# Substitutions in a nanobody against a secondary thiamine-phosphate synthase enzyme

Target enzyme, from Gammaproteobacteria: MKIYQTTLAFHTSNRGTFNITDDIDDVIAESDISIGLCHVFCQHTSASLIVTENADPTVRQDIEYWMKKNVIDGDRNFHHNYEGDDDMSGHIRTILTETSHTLPISNGELNLGTWQGLFLYEHRIGRFNRQVIVTIQGE

Starting nanobody: EVQLVESGGGLVQAGGSLGLSCSASGLTSLIRSMGWYRQAPGKQREFVARISEELFTRYADTVKGRFTISRDNAKNTVYLQMNSLKPEDTAVYYCSSTTIFNTRYWGQGTLVTVSS

Co-folded model of the target and the binder:
């Protein structure tokens, strides 16, 4: 049983999603682990991780539309408002999605369905640096 | 099928700059990401930089602050601006892309030589 861990840094440029499946597969290759579990952890309270449909970008466009409509930036009822209109909504969006995922590894790569991608979801407007810890355990 | 063609490699002195480009052709609508890897003699190929259609980027720690990746979605072209080059940056630089079906394509590579 082997354990491998590393941290990936992403530079985000605005609210949106970034398919990071390639980045995780590169880490799996570095680990020399062919079967096991890959745990991915986003070290932030206003960015998160989603596994969703990867082929049609309108799926992620509609997800963002729903989030914007239902989690209002700068909602007048928010008490936490001194760090910009997108800060508290960023926290809520992160709670509504996932801070971490545990994904299967088979044959030295993520064993996702054909239409699944792993995405970093940036909930803040503007430029941020986002860290994701990848922990791989297996054989 | 996706085809990738790199250009811009060459010889440059340490401290200098060099710009690489990579044009994608074929089934480019299937591309989800584009990036750069490099391989020095006797070493394994290593990640350099990646950029999404939404212009999110990731850089290897060894190139942060010196290299900039950018993308022209209309031309299906990715660029790597390399500044403050060091002899350790000498390598064959490969353009890469991955499709929505997890198929990864590689260019033929372009040699960058940094002399002291």
């Amino acid at each position: 049983m082997k354990i491998y861990q590393t941290t990936l840094a992403f530079h985000t440029s605005n609210r949106g999603t970034f398919n990071i499946t390639d980045d995780i597969d590169d880490v799996i290759a570095e680990s020399d682990i062919s079967i096991g579990l890959c745990h991915v952890f986003c070290q932030h309270t206003s960015a998160s991780l989603i596994v969703t449909e990867n082929a049609d970008p309108t799926v992620r466009q509609d997800i963002e539309y729903w989030m914007k409509k239902n989690v209002i930036d700068g909602d007048r009822n928010f008490h936490h408002n001194y760090e910009g209109d997108d800060d508290m909504s960023g926290h809520i969006r992160t709670i509504l999605t996932e801070t971490s995922h545990t994904l299967p590894i088979s044959n030295g790569e993520l064993n996702l369905g054909t239409w699944q991608g792993l995405f970093l979801y940036e909930h803040r407007i503007g430029r941020f640096n986002r860290q994701v810890i990848v922990t791989i355990q297996g054989e | 099928e996706v085809q990738l063609v790199e250009s811009g490699g060459g010889l440059v002195q340490a401290g200098g700059s060099l710009g690489l480009s990579c044009s994608a052709s074929g089934l480019t609508s299937l591309i989800r990401s584009m990036g750069w890897y490099r391989q020095a003699p006797g070493k394994q190929r290593e990640f350099v930089a990646r950029i999404s259609e939404e212009l999110f980027t990731r850089y290897a720690d060894t190139v942060k602050g010196r290299f900039t990746i950018s993308r022209d979605n209309a031309k299906n072209t990715v660029y790597l601006q390399m500044n403050s080059l060091k002899p350790e940056d000498t390598a064959v630089y490969y353009c890469s892309s991955t499709t929505i079906f997890n198929t990864r394509y590689w260019g033929q590579g372009t040699l960058v030589t940094v002399s002291s």

The site on the target combines an acidic helix (D22, D23, D26), a strand running from L8 to T12, the neighboring F18 and N19, and loops bearing N54 and W115. Numbering is sequential along each chain and follows no antibody scheme. All structures are modelled, and every effect on binding comes from a calculation on the interface rather than an experiment.

## R50->F and R58->W

Q: What happens when two CDR2 arginines become aromatic?

A: Predicted binding is greatly reduced. In the starting design, R50 forms salt bridges with target D22, D23 and D26, while R58 pairs with target D23 and lies against L8 and F10. The variant cannot be placed reliably, but losing two positive charges beside an acidic helix is a likely cause.

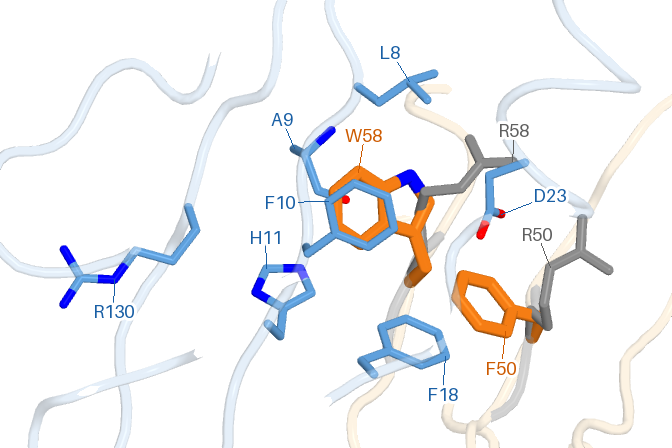
R50->F and R58->W overlaid on the earlier pose near target F10 and D23, with old side chains gray, new ones orange and target residues blue. In every panel, a dashed line is a polar contact in that particular model; only those that persist from model to model count as bonds in the text.

## E54->N and F56->N

Q: How do two asparagines fare in CDR2?

A: They are computed to be highly unfavorable. E54 makes a salt bridge with target R60, and F56 covers a patch including target T12 and F18. Asparagine offers neither charge nor ring, but with no dependable model of the variant, either loss could be responsible.

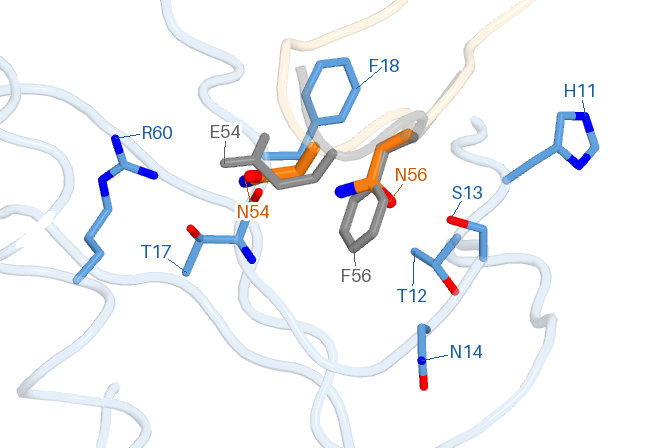
E54->N and F56->N overlaid on the earlier pose near target T12, F18 and R60.

## S29->Y and R32->Y

Q: What do two tyrosines do in CDR1?

A: Predicted binding is improved, and this variant becomes the working design. Y32 keeps the arginine's contact with target N19 and replaces its salt bridge to target D22 with a hydrogen bond. Position 29 makes no lasting contact either way, while binder K64 gains a hydrogen bond to target H11. These contacts do not clearly explain the gain.

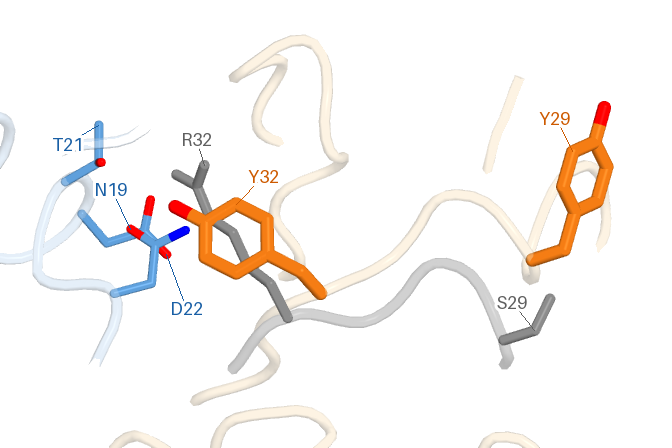
S29->Y and R32->Y, with target N19, T21 and D22.

## R50->L

Q: What is the effect of leucine at CDR2 position 50?

A: Predicted binding is sharply reduced, and no convincing arrangement of the complex emerges. Leucine cannot replace the salt bridges to target D22, D23 and D26. This single substitution suggests that R50 anchors the nanobody by its charge, which phenylalanine also lacks.

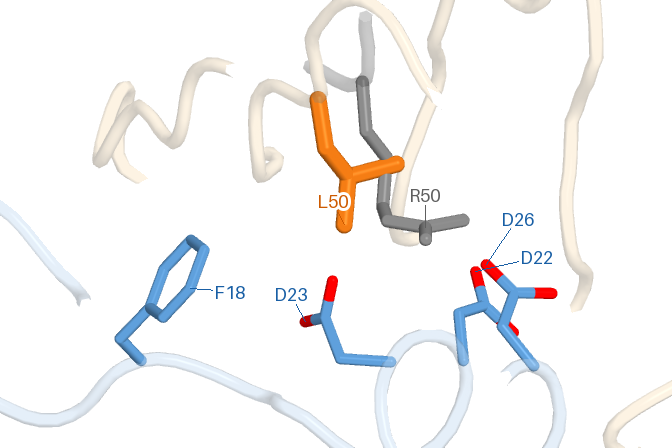
R50->L, with target D22, D23 and D26.

## R58->Y and T98->K

Q: What follows from tyrosine in CDR2 together with lysine in CDR3?

A: The pair is computed to be unfavorable. Y58 rests on target L8 and F10 but gives up the salt bridge to D23. K98 trades threonine's hydrogen bond with target D22 for salt bridges to target D25 and E109, and binder Y32 and K64 lose their hydrogen bonds. The new charge pairs apparently do not cover the losses.

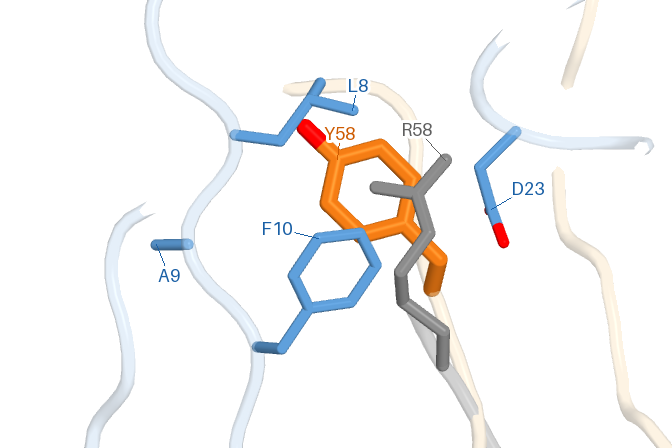
R58->Y, with target L8, F10 and D23.

## Y32->H

Q: How does histidine compare with tyrosine at this CDR1 position?

A: Predicted binding is essentially unchanged, so Y32 stays. H32 hydrogen-bonds to target N19, whereas tyrosine leans on that residue and bonds to target D22. Either polar ring seems to find a partner.

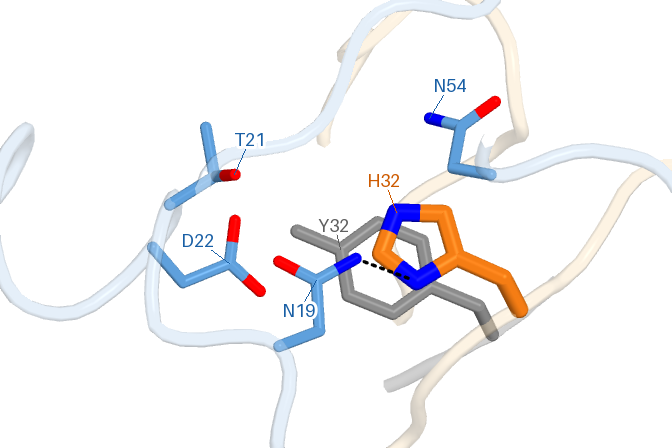
Y32->H, with target N19 and D22.

## S52->Y and F101->P

Q: What results from tyrosine in CDR2 and proline in CDR3?

A: The combination is computed to be favorable, and both substitutions join the working design. S52 has no consistent contact, whereas Y52 reaches target F10 and F18 and hydrogen-bonds to D23. P101 retains phenylalanine's contacts with target T114 and W115 and adds a backbone hydrogen bond to target N54. Binder Y32 also shifts its hydrogen bond from target D22 to the backbone of target N54. Tyrosine plausibly suits this boundary between aromatic and acidic surface, though the credit cannot be divided.

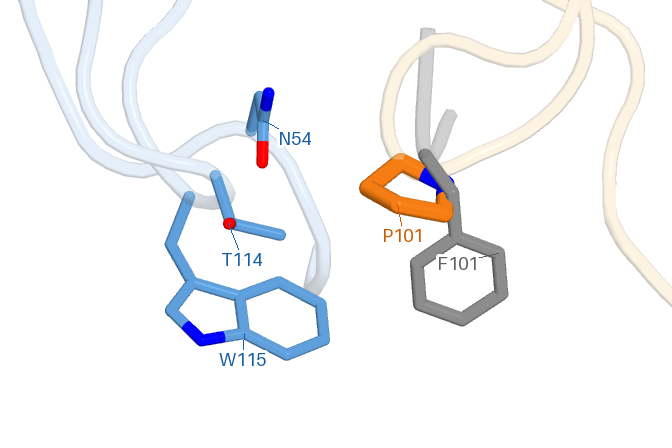
F101->P near target N54, T114 and W115, with the old binder overlaid on the new pose.

## T98->S

Q: Does removing a methyl group from CDR3 position 98 matter?

A: It leaves predicted binding about the same, and T98 is retained. Serine keeps the hydrogen bond to target D22 without threonine's packing. Binder Y32 and P101 lose their contacts with target N54, apparently at little cost.

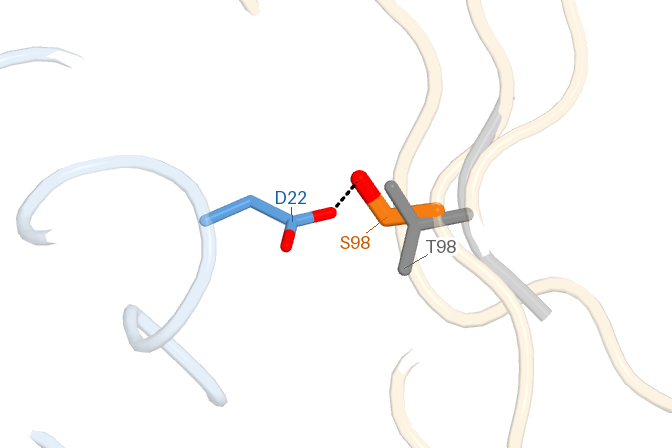
T98->S, with target D22.

## Y59->R and R104->H

Q: What if CDR2 gains an arginine while CDR3 exchanges one for histidine?

A: Predicted binding is much reduced. Y59 lies against target H11, which R59 only grazes. R104 forms salt bridges with target D22 and D26, while the shorter, mostly neutral histidine hardly reaches D22. Either loss could account for the drop.

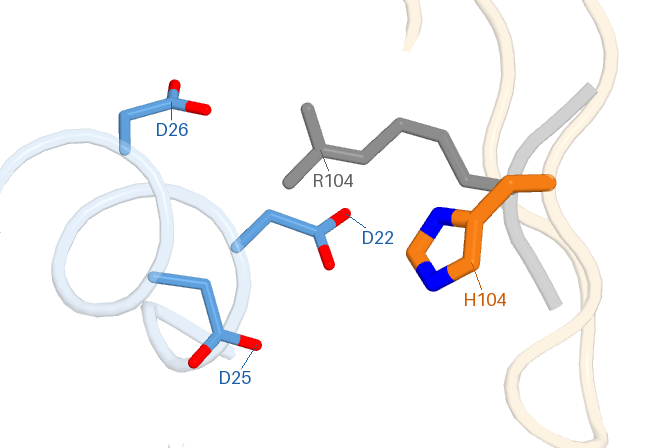
R104->H, with target D22, D25 and D26.

## F56->R and R104->Y

Q: How does arginine in CDR2 combine with tyrosine in CDR3?

A: The result is computed to be very unfavorable, with no trustworthy placement on the target. The variant removes the ring that covers target T12 and F18, along with the charge that pairs with target D22 and D26. This again suggests a role for R104 without isolating it.

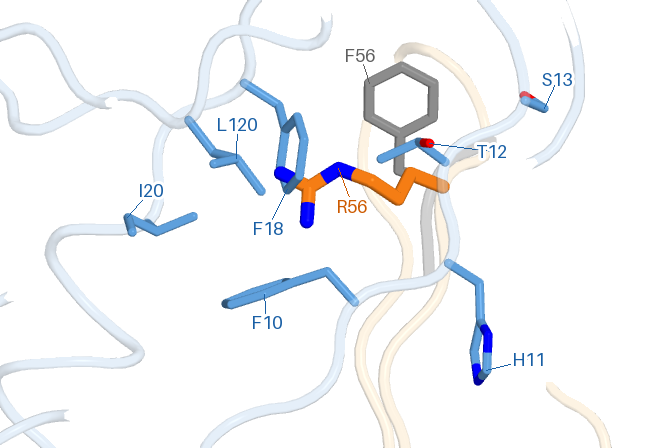
F56->R overlaid on the earlier pose near target T12, S13 and F18.

## F56->S

Q: What does serine alone do at CDR2 position 56?

A: It improves predicted binding and enters the working design. Like phenylalanine, serine touches target T12 and F18, and it adds a hydrogen bond to the backbone of target S13. Binder E54 gains a bond to that same residue, and binder Y52 now meets target N19. A small hydroxyl side chain seems to fit this loop better, so loss of the ring alone is unlikely to explain the earlier results here.

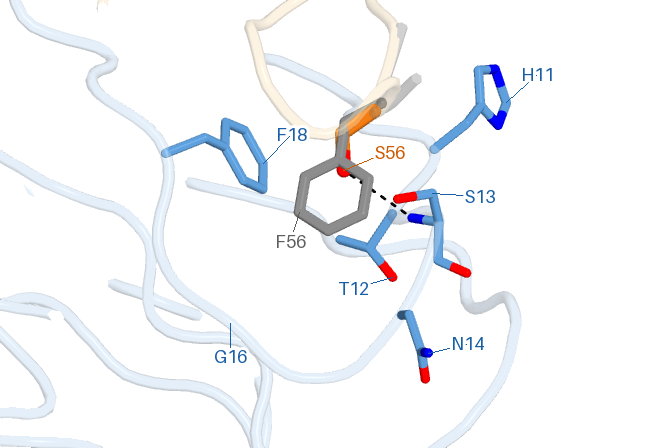
F56->S, with target T12, S13 and F18.

## L30->D and T103->N

Q: What comes of aspartate in CDR1 and asparagine in CDR3?

A: Predicted binding is practically unchanged, and neither is kept. Neither position holds a contact with the target before or after, which probably explains the tolerance.

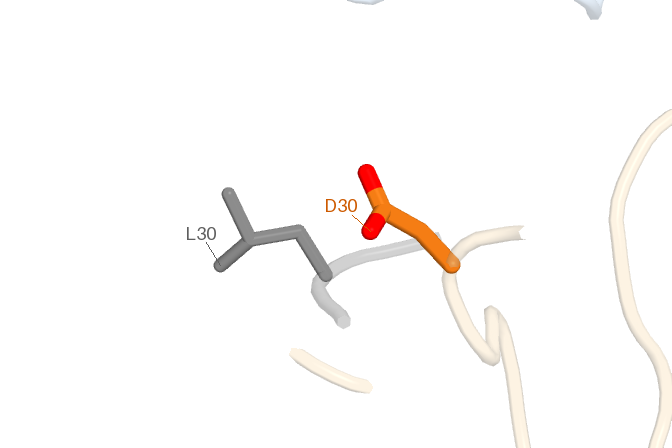
L30->D, with the old binder overlaid on the new pose and no target residue near enough to draw.

## R58->N

Q: How does asparagine serve at CDR2 position 58?

A: It is computed to be strongly unfavorable. Arginine stretches across target L8, A9 and F10 and forms a salt bridge with D23; asparagine manages only a hydrogen bond to that aspartate. Binder Y52 also loses target F10, and binder E54 loses its bonds to target S13. Both length and charge appear to matter, consistent with the tryptophan and tyrosine variants.

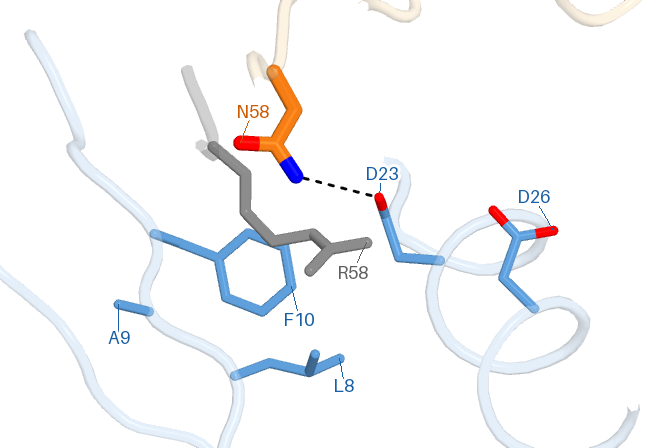
R58->N, with target L8, A9, F10 and D23.

## I31->V and Y52->I

Q: What happens with valine in CDR1 and isoleucine in CDR2?

A: Predicted binding is greatly reduced. I52 still touches target F10 and F18 but lacks tyrosine's contact with target N19 and hydrogen bond to D23. Binder E54 also lets go of target S13 and F18. Position 31 has no persistent contact in either form, making Y52->I the likelier cause.

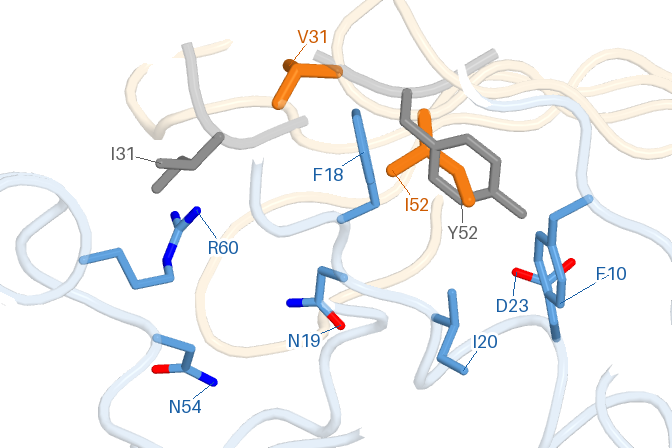
I31->V and Y52->I, with target F10, F18, N19 and D23.

## E54->D and T98->S

Q: What is the effect of trimming one side chain each in CDR2 and CDR3?

A: The pair is computed to be roughly neutral and is not adopted. D54 preserves glutamate's hydrogen bonds to target S13 and contact with F18, and S98 still bonds to target D22.

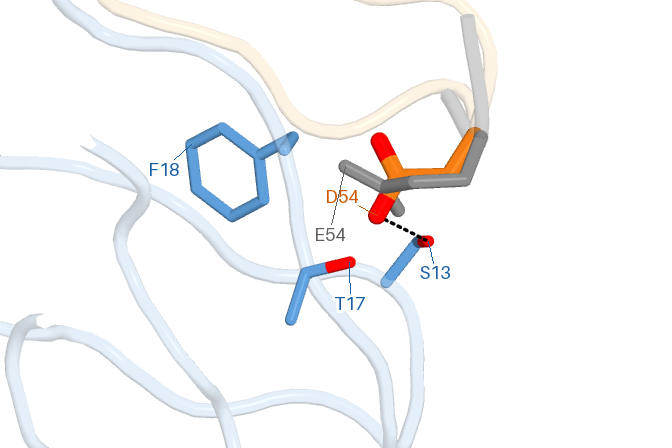
E54->D, with target S13, T17 and F18.

## E54->D and T57->R

Q: And if that aspartate is paired with arginine at CDR2 position 57?

A: Predicted binding is about unchanged, and the working design stands. D54 keeps the backbone hydrogen bond to target S13 and the contact with F18, though the second bond to S13 goes. Both T57 and R57 bond to target H11 backbone to backbone, so the side chain probably matters little.

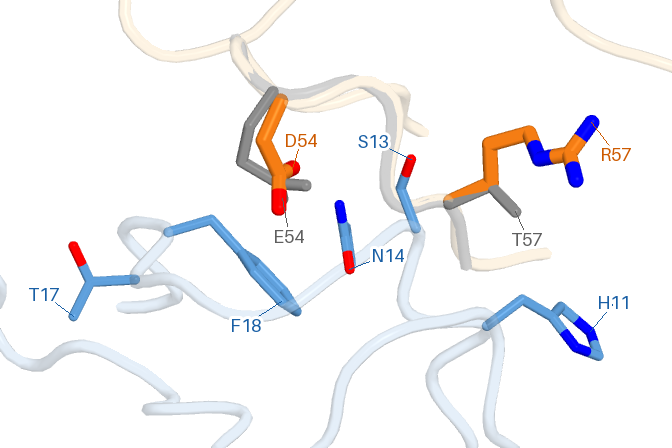
E54->D and T57->R, with target H11, S13 and F18.

## What this target wants from a binder

The best design carries S29->Y, R32->Y, S52->Y, F56->S and F101->P, and its predicted binding is greatly improved over the start, with a confidently modelled interface.

Final nanobody: EVQLVESGGGLVQAGGSLGLSCSASGLTYLIYSMGWYRQAPGKQREFVARIYEELSTRYADTVKGRFTISRDNAKNTVYLQMNSLKPEDTAVYYCSSTTIPNTRYWGQGTLVTVSS

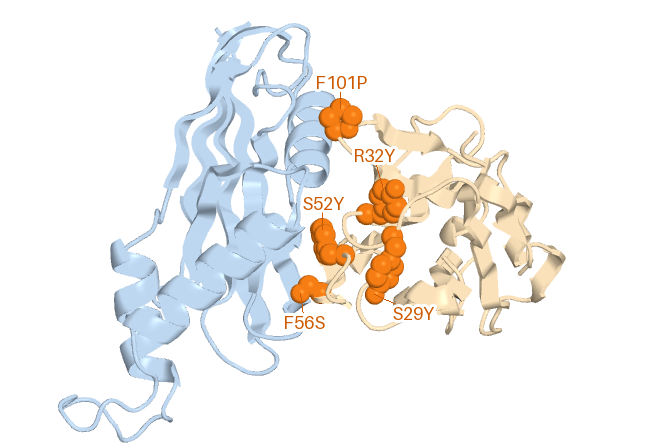
The final complex, with the target pale blue, the binder pale orange and side chains that differ from the start as orange spheres.

The predictions favor long, positive side chains facing the target's acidic helix. Binder R50 pairs with target D23 and D26, and binder R58 combines a salt bridge to target D23 with packing along the strand. Binder R104, facing target D22 and D26, probably belongs with them, although its evidence comes only from paired substitutions.

They also favor tyrosine at binder position 52, linking the target's aromatic and acidic residues, and a small hydrogen-bonding serine at 56. Proline at 101 sits against target T114 and W115, with its separate contribution unknown. There is latitude for tyrosine or histidine at 32, either acid at 54, and threonine or serine at 98, as well as for the substitutions tried at 30, 57 and 103. The changes to avoid, by these predictions, are neutral replacements for the three arginines and, probably, a purely aliphatic side chain at 52.